# Swap by swap: designing an antibody against CopZ

CopZ is a bacterial copper chaperone. The site in question spans its strands, a neighbouring loop and helical stretches rich in acidic residues.

Target sequence: MADKREILNVGGMSCEMCAKSVARALKTLDGVHHVKVELDDDLVEVDYDESKVELAALKKAVEEAGYDIV

Starting antibody Fv: VH: QVQLVQSGAEVKKPGASVKVSCRASGYTYTNYPVSWVRQAPGQGLEWMGWIIHNTGATDYSQKLQGRVTMTTDTSTNTVYMELRTLQSDDTAVYYCARVVALPGKGGLSIIKMVWGQGTTVTVSS VL: DVVMTQSPLSLPVTLGQPASISCRSSQSRVDSDGYTSLNWFQQGPGQSPRRLIYKVSTRASGVPDRFSGSGSGTDFTLKISRVEAEDVGVYYCMQKVGSRRTFGGGTKVEIK

Folding the sequences together gives this model.
């Protein structure tokens, strides 16, 4: 199993609905297992199978959801 | 386990600059912001700004904008804070801090904030 | 800029008794869905700070359950249900506003 954990710094998340939107966008990607958003620290933690999804796709999903990767 | 190790104490004259380093040791790090916080003698904590280690993106407190520069060296897991045009009221202990994710019970991560030991900067004539 | 005002500035307490520290923000920071950024930090004598509470009431990992946070709008409270000797130090609130952070002035807790 090629599990990896990545921490993304995501700007523009100011509410729980923002957090849910980002988490939803990431979870639609095949290979993403778990997403945790920490609003106070502007962080998104992603557990994923790196053989199925690349870091660039994670970043793109966040950006397409309308949020900035810092 | 996870430690932030800062450079040693500095004594500076007014008008000089100081550059404090903060190196992560132990666990390998990724895209966590590193914050800098200072504390003048007998005073409270003052947030200075943060830097994203891998991208170099920064935001500074409005009070210090123009006098502070934060940079990174990703090859050594080190961030730097440089404060220019020092005055006596810049005398303080300077801390770096960052958030890390650690394995938790049941596969859940634990978000933990780790602080450096502090670097004393004294500005005197 | 947001100003965070703490009270009291000094809080002498008796071991085993409760303690309460207040923090007031100059502006309300409650989002439309109820999210509020409010952190509490503890700094023991001669030590680096550590985070106790974030998001108003969430205890950080390893923080004893005798610490609790509450509040909304502009008024926030840190409570220690039974003060222990290791709780001596200065407590700071902090609020995130955008990407910037602002600390309160601190409350010194000491055993009398």
């Amino acid at each position: 199993m090629a599990d990896k954990r990545e921490i993304l710094n995501v700007g523009g998340m100011s509410c729980e609905m923002c957090a849910k939107s980002v988490a939803r966008a990431l979870k639609t990607l095949d290979g993403v297992h778990h997403v945790k958003v920490e609003l106070d620290d502007d962080l998104v933690e992603v557990d994923y199978d790196e053989s199925k999804v690349e870091l660039a796709a994670l970043k793109k999903a966040v950006e397409e959801a309308g949020y900035d990767i810092v | 386990q996870v430690q932030l190790v800062q450079s040693g104490a500095e004594v500076k004259k007014p008008g000089a600059s100081v550059k404090v380093s903060c190196r992560a040791s132990g666990y390998t790090y990724t895209n966590y912001p590193v914050s800098w916080v200072r504390q003048a003698p007998g005073q409270g904590l003052e947030w200075m700004g943060w830097i994203i280690h891998n991208t170099g993106a920064t935001d500074y407190s409005q009070k210090l904008q123009g006098r502070v520069t934060m940079t990174t060296d990703t090859s050594t897991n080190t961030v730097y804070m440089e404060l220019r045009t020092l005055q006596s009221d810049d005398t303080a202990v300077y801390y770096c801090a960052r958030v890390v994710a650690l394995p938790g019970k049941g596969g859940l991560s634990i978000i933990k904030m780790v602080w450096g030991q502090g670097t004393t900067v004294t500005v005197s004539s | 800029d947001v100003v965070m005002t703490q009270s009291p500035l000094s809080l002498p307490v008796t071991l085993g008794q409760p303690a309460s520290i207040s923090c007031r923000s100059s502006q309300s920071r409650v989002d439309s869905d109820g999210y509020t950024s409010l952190n509490w930090f503890q700094q023991g004598p001669g030590q680096s700070p550590r985070r106790l509470i974030y998001k108003v009431s969430t205890r950080a990992s390893g923080v004893p359950d005798r610490f609790s946070g509450s509040g909304s709008g502009t008024d926030f409270t840190l409570k220690i249900s039974r003060v222990e000797a290791e709780d001596v130090g200065v407590y700071y609130c902090m609020q995130k506003v955008g990407s910037r952070r602002t600390f309160g002035g601190g409350t010194k807790v000491e055993i009398k």

Numbering runs sequentially along each chain. Every structure and outcome here is predicted, with no binding measurements involved. Each design modifies the running best, initially the starting antibody, and only improvements carry forward.

## Light-chain S to E at position 37 and K to Y at position 96

Light-chain S37 grazes target D40, while light-chain K96 contacts target L39 and D40 and salt-bridges D42. Would this variant bind weaker than the running best, or stronger?

Prediction: Weaker, most likely. No reliable pose emerges. Removing a positive charge and adding a negative one probably suits this acidic patch poorly.

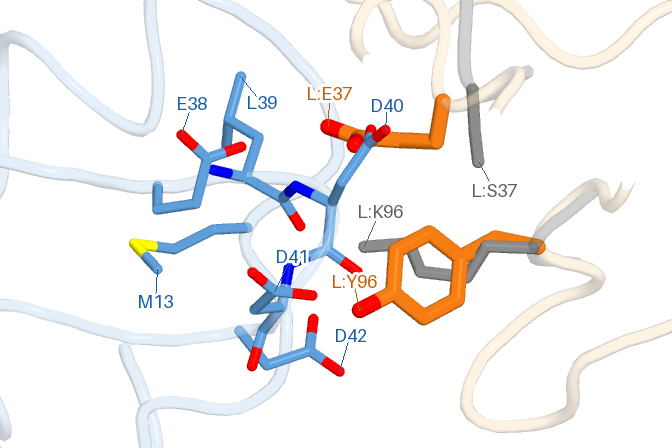
Light-chain K96 to Y and S37 to E, overlaid on the earlier pose, with old side chains gray, new ones orange and target residues, including D40 and D42, blue. In every panel, a dashed line is a polar contact in that particular model; the text goes by what most predictions agree on, which may be fewer bonds.

## Light-chain D to T at position 31, K to Y at 55 and R to Y at 101

Light-chain D31 brushes target S14 and C15. Light-chain K55 and R101 hydrogen-bond to target D40, and the arginine salt-bridges target D42. Do these swaps weaken or strengthen the grip?

Prediction: They weaken it. The complex cannot be modelled confidently, but losing the salt bridge is a plausible cause.

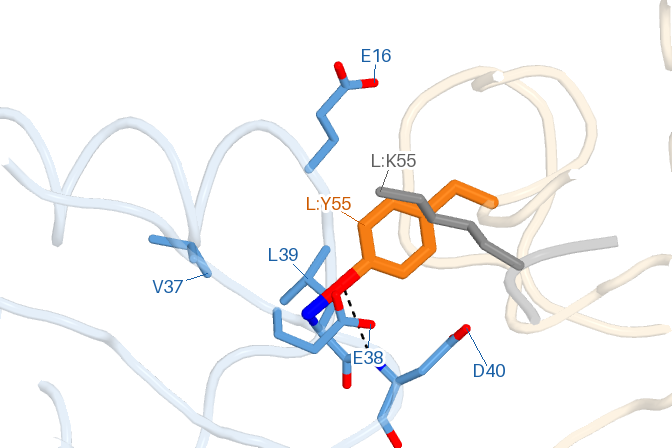
Light-chain K55 to Y, near target E16 and D40.

## Heavy-chain N to I at position 31; light-chain L to R at 38 and K to H at 96

Heavy-chain N31 hydrogen-bonds to target N9, light-chain L38 skims target D40, and light-chain K96 pairs with target D42. Should this variant keep, gain or lose binding?

Prediction: Likely to lose binding. Its placement is uncertain. Histidine, shorter than lysine and mostly neutral, may fail to sustain the salt bridge.

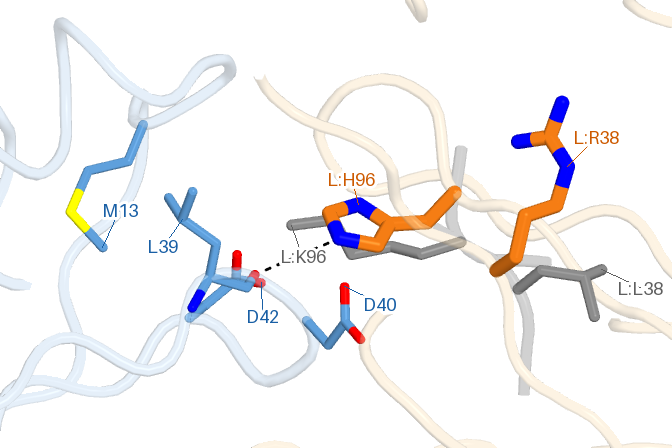
Light-chain K96 to H and L38 to R, near target D40 and D42.

## Heavy-chain V to I at position 99; light-chain D to H at 31

Heavy-chain V99 rests against target D41 and L43, while light-chain D31 hardly reaches target S14 and C15. Do these swaps favour binding or disfavour it?

Prediction: They favour it, and both join the running best. Isoleucine keeps valine's partners, and histidine settles against target S14 and C15. Heavy-chain Y29, G107 and L108 gain contacts with target I7, R5 and H34, respectively, suggesting a snugger fit overall.

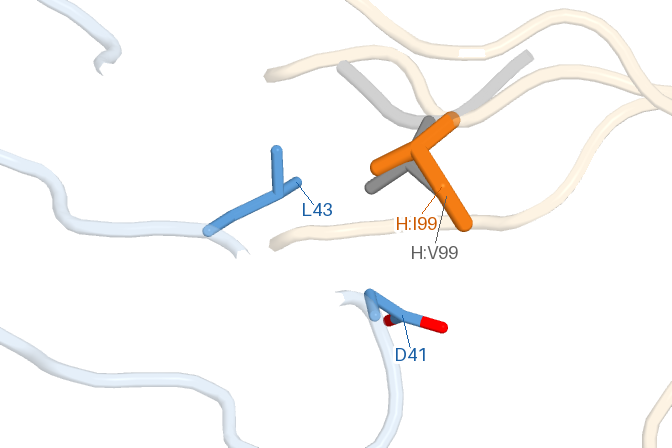
Heavy-chain V99 to I, beside target D41 and L43.

## Heavy-chain Y to I at position 29; light-chain H to S at 31

Heavy-chain Y29 leans on target I7, and light-chain H31 on target S14 and C15. Quick check: gain, loss or wash?

Prediction: A wash, so the running best stands. Isoleucine makes no lasting contact, and serine keeps only target C15. Neither ring seems essential.

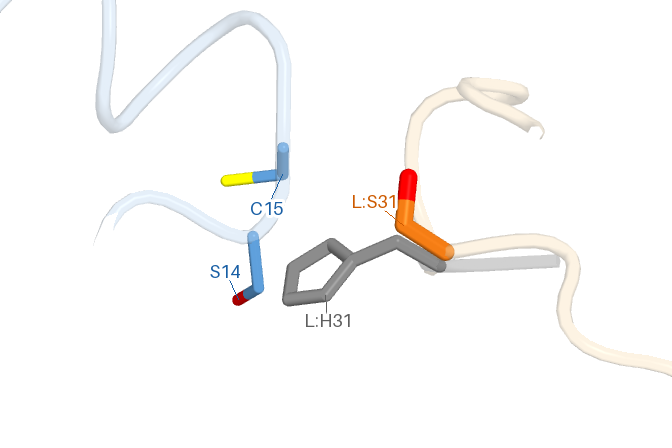
Light-chain H31 to S, beside target S14 and C15.

## Light-chain D to I at position 33, Y to R at 35 and N to R at 39

In CDR-L1, D33 hydrogen-bonds to the backbone of target E16 and M17. Light-chain Y35 and N39 both bond to target D40. Are these swaps worth it?

Prediction: Probably not; binding is expected to fall sharply. No dependable pose results. Even beside acidic residues, added arginines apparently cannot make up for this hydrogen-bond network.

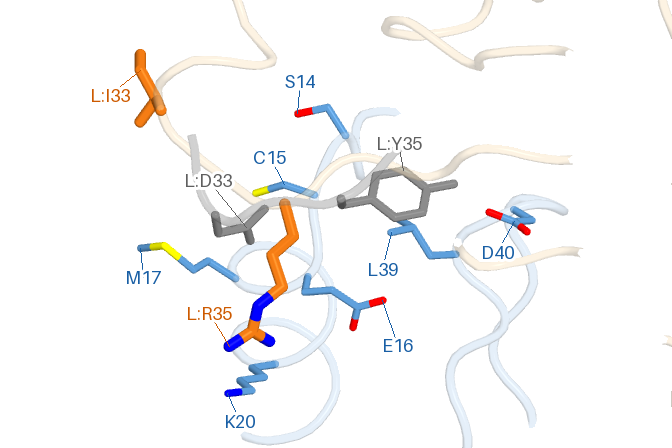
Light-chain Y35 to R and D33 to I, near target E16, M17 and D40.

## Heavy-chain Y to F at position 32, P to R at 33 and G to H at 107

In CDR-H1, Y32 lies against target I7 and L43, while neighbouring P33 makes only glancing contacts. Heavy-chain G107 bonds through its backbone to target R5. Would this variant bind weaker or stronger?

Prediction: Much stronger, most likely, making it the running best. Arginine salt-bridges target D42, histidine keeps the backbone bond and adds target H34, and phenylalanine merely brushes target N9. The new charge pair is an attractive explanation, though no swap is tested alone.

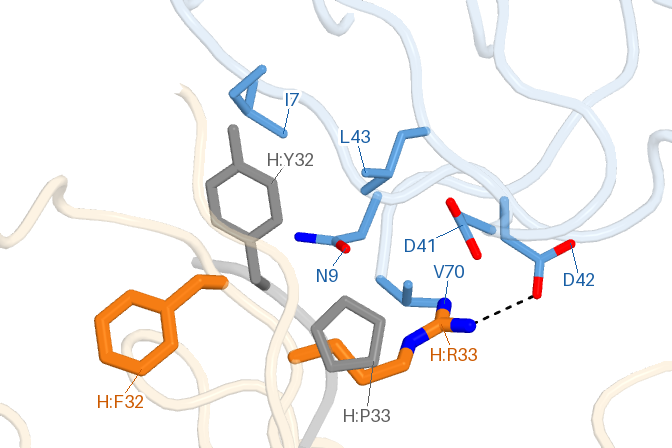
Heavy-chain P33 to R and Y32 to F, near target N9, D42 and L43.

## Heavy-chain T to V at position 30 and R to L at 33; light-chain D to E at 33

Heavy-chain T30 has no steady partner, heavy-chain R33 pairs with target D42, and light-chain D33 holds the target backbone at E16 and M17. Does the grip weaken or strengthen?

Prediction: It weakens greatly. Leucine touches target D42 without a salt bridge, glutamate disengages, and light-chain Y35 loses several contacts. Glutamate preserves the charge but may be too long for this spot.

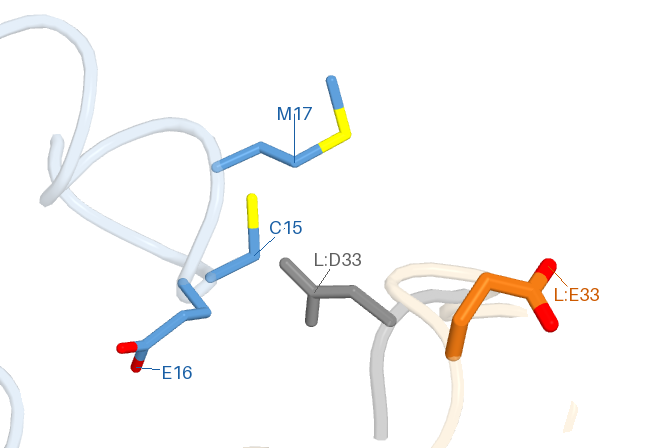
Light-chain D33 to E, near target C15, E16 and M17.

## Heavy-chain S to L at position 109; light-chain D to P at 33 and R to L at 101

Heavy-chain S109 hydrogen-bonds to target R5 and E45. Light-chain D33 holds target E16 and M17, and light-chain R101 holds target D40 and D42. Is binding kept, gained or lost?

Prediction: Likely a heavy loss. No convincing pose appears, plausibly because three nonpolar side chains cannot reproduce these polar bonds.

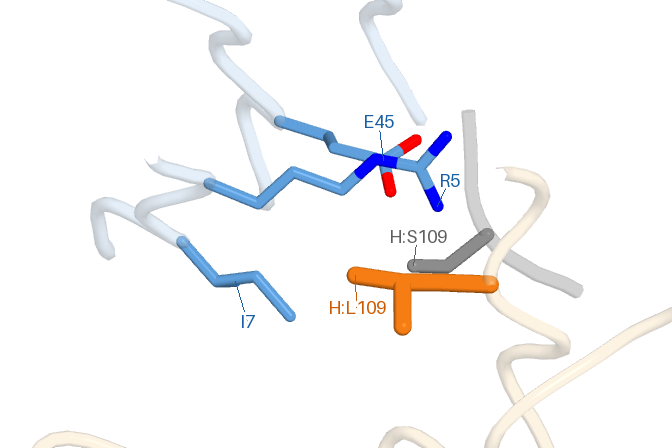
Heavy-chain S109 to L, near target R5 and E45.

## Heavy-chain N to F at position 31, L to N at 108 and S to N at 109

Heavy-chain N31 bonds to target N9, and heavy-chain S109 to target R5 and E45. Heavy-chain L108 covers target H34, K36 and E45. Do the swaps favour binding or disfavour it?

Prediction: They disfavour it. Heavy-chain N109 still bonds to both partners, but the other replacements lose touch with CopZ, which may explain the decline.

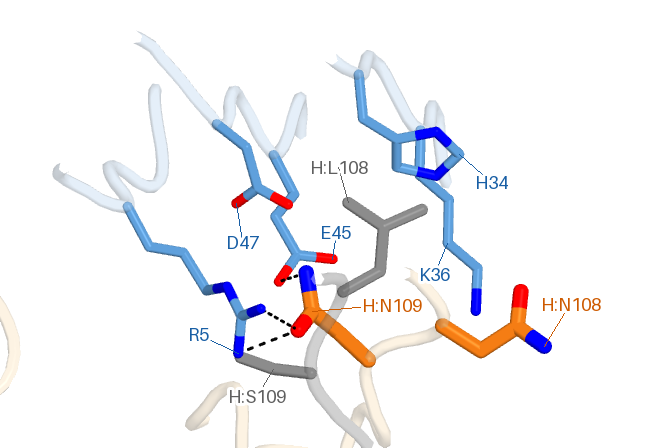
Heavy-chain S109 to N and L108 to N, near target R5, K36 and E45.

## Heavy-chain I to D at position 52 and L to V at 108; light-chain Y to F at 54

Heavy-chain I52 sits against target N9 and V70, and heavy-chain L108 against target H34, K36 and E45. Light-chain Y54 grazes target E38 and D40. Gain, loss or wash?

Prediction: A large loss. Phenylalanine meets target E38, but valine only skims target R5 and aspartate keeps just target V70. Heavy-chain N31 also loses its backbone bond to target N9. Putting a charge at a packing position may contribute.

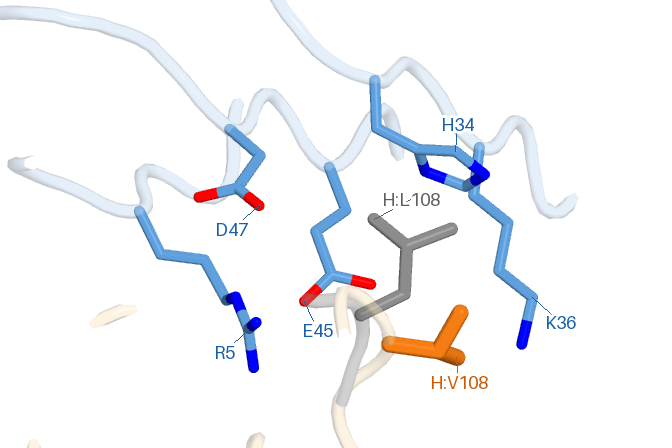
Heavy-chain L108 to V, near target H34, K36 and E45.

## Heavy-chain T to L at position 55, L to R at 108 and S to K at 109

Heavy-chain T55 touches target V70. Heavy-chain L108 and S109 engage the strands around target R5, K36 and E45. Worth making?

Prediction: Probably not; a steep drop is expected. The pose is unresolved. Long, positive side chains might crowd the strands and repel target R5 and K36.

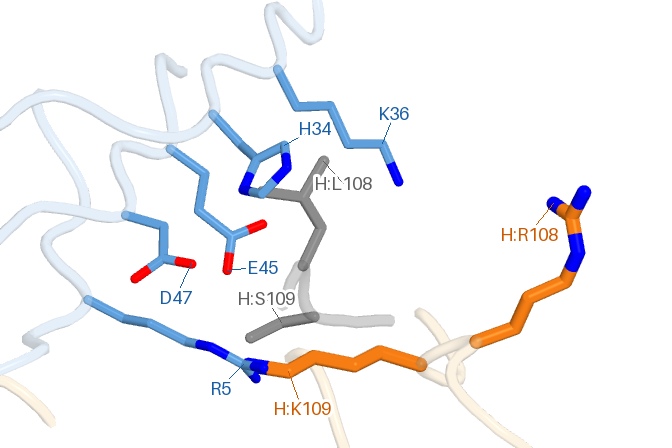
Heavy-chain S109 to K and L108 to R, overlaid on the earlier pose near target R5, K36 and E45.

## Heavy-chain K to R at position 105, L to H at 108 and I to L at 111

All three sit in CDR-H3. The lysine has no regular partner, the leucine covers target H34, K36 and E45, and the isoleucine skims target E38, D41 and L43. Would binding be weaker or stronger?

Prediction: Stronger, most likely, and all three swaps carry forward. Arginine lies against target D47 and, despite their like charges, R5. Leucine reaches target E38, while histidine disengages. Heavy-chain L102 and G104 gain backbone bonds to target R5, and heavy-chain G106 to target D47. A better-seated loop may outweigh the lost packing.

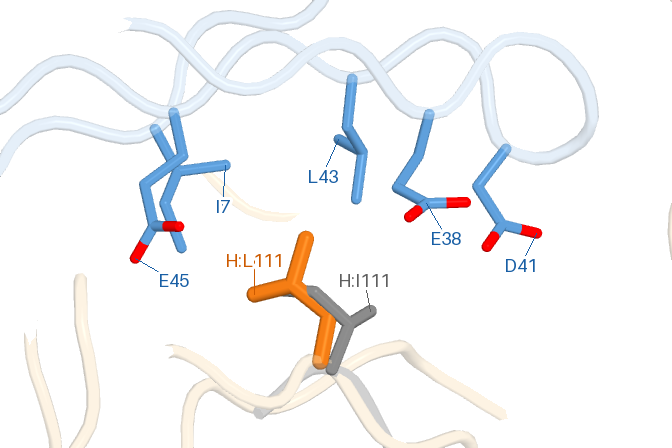
Heavy-chain I111 to L, near target E38, D41 and L43.

## Heavy-chain R to M at position 33 and L to K at 102

Heavy-chain R33 salt-bridges target D42, and the backbone of heavy-chain L102 bonds to target R5. Do these swaps weaken or strengthen the grip?

Prediction: They weaken it severely. Both interactions vanish, as do the bonds from heavy-chain N31 to target N9. Neutral methionine cannot form the salt bridge, and lysine may be repelled by target R5.

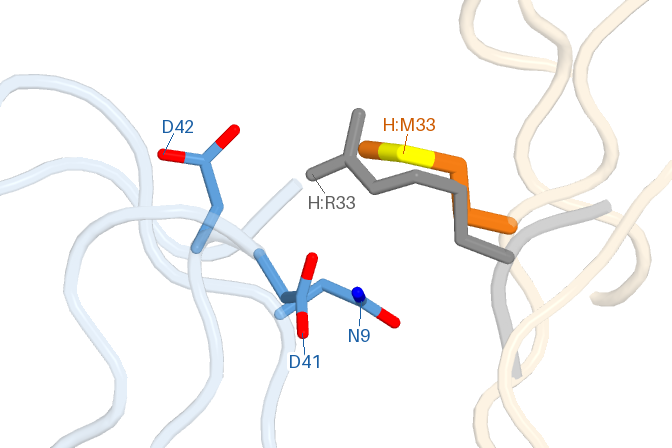
Heavy-chain R33 to M, near target N9, D41 and D42.

## Heavy-chain L to P at position 102 and G to S at 104; light-chain S to N at 37

Heavy-chain L102 and G104 hold target R5 through their backbones, while light-chain S37 brushes target D40. Is binding favoured or disfavoured?

Prediction: Strongly disfavoured. Serine bonds to target R5, but proline scarcely reaches it, and heavy-chain R105 loses its contacts. Asparagine remains peripheral. Adding proline and removing glycine both restrict the backbone, possibly distorting the loop.

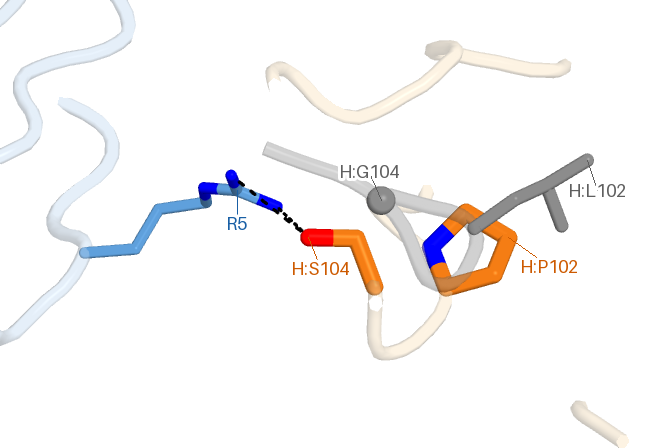
Heavy-chain G104 to S and L102 to P, beside target R5.

## What CopZ wants from a binder

The best design overall is the thirteenth, predicted to bind far better than the start, with a confidently modelled interface. It carries heavy-chain F32, R33, I99, R105, H107, H108 and L111, plus light-chain H31.

Final sequence: VH: QVQLVQSGAEVKKPGASVKVSCRASGYTYTNFRVSWVRQAPGQGLEWMGWIIHNTGATDYSQKLQGRVTMTTDTSTNTVYMELRTLQSDDTAVYYCARIVALPGRGHHSILKMVWGQGTTVTVSS VL: DVVMTQSPLSLPVTLGQPASISCRSSQSRVHSDGYTSLNWFQQGPGQSPRRLIYKVSTRASGVPDRFSGSGSGTDFTLKISRVEAEDVGVYYCMQKVGSRRTFGGGTKVEIK

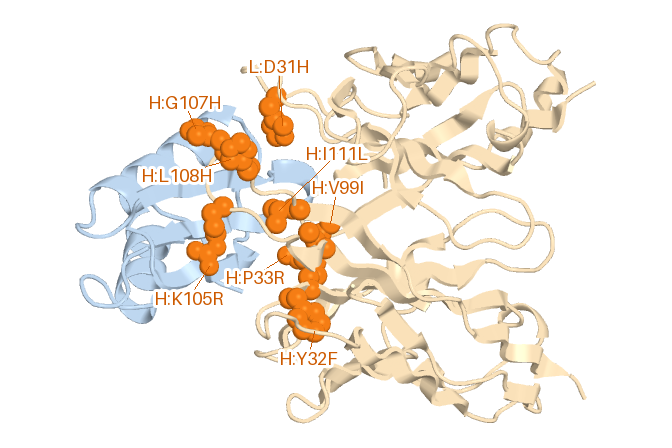
The final complex, with CopZ pale blue, the antibody pale orange and side chains that differ from the start as orange spheres.

The swaps come in groups, so lessons about single positions are inferences. The predictions favour well-placed positive charges at the acidic patch: heavy-chain R33 and light-chain K96 and R101 around target D42, with light-chain R51 at target D41. They also favour a short aspartate at light-chain position 33 for the target backbone at E16 and M17, and hydrogen bonding from light-chain Y35 and N39 to target D40.

Along the strands, they favour polar heavy-chain N31 and S109, hydrophobic heavy-chain I52 and I99, and a CDR-H3 backbone able to reach target R5 and D47.

They discourage neutralising the partners of target D42, altering light-chain D33 or stiffening CDR-H3. Extra positive charge looks like a poor trade wherever it displaces an existing hydrogen bond.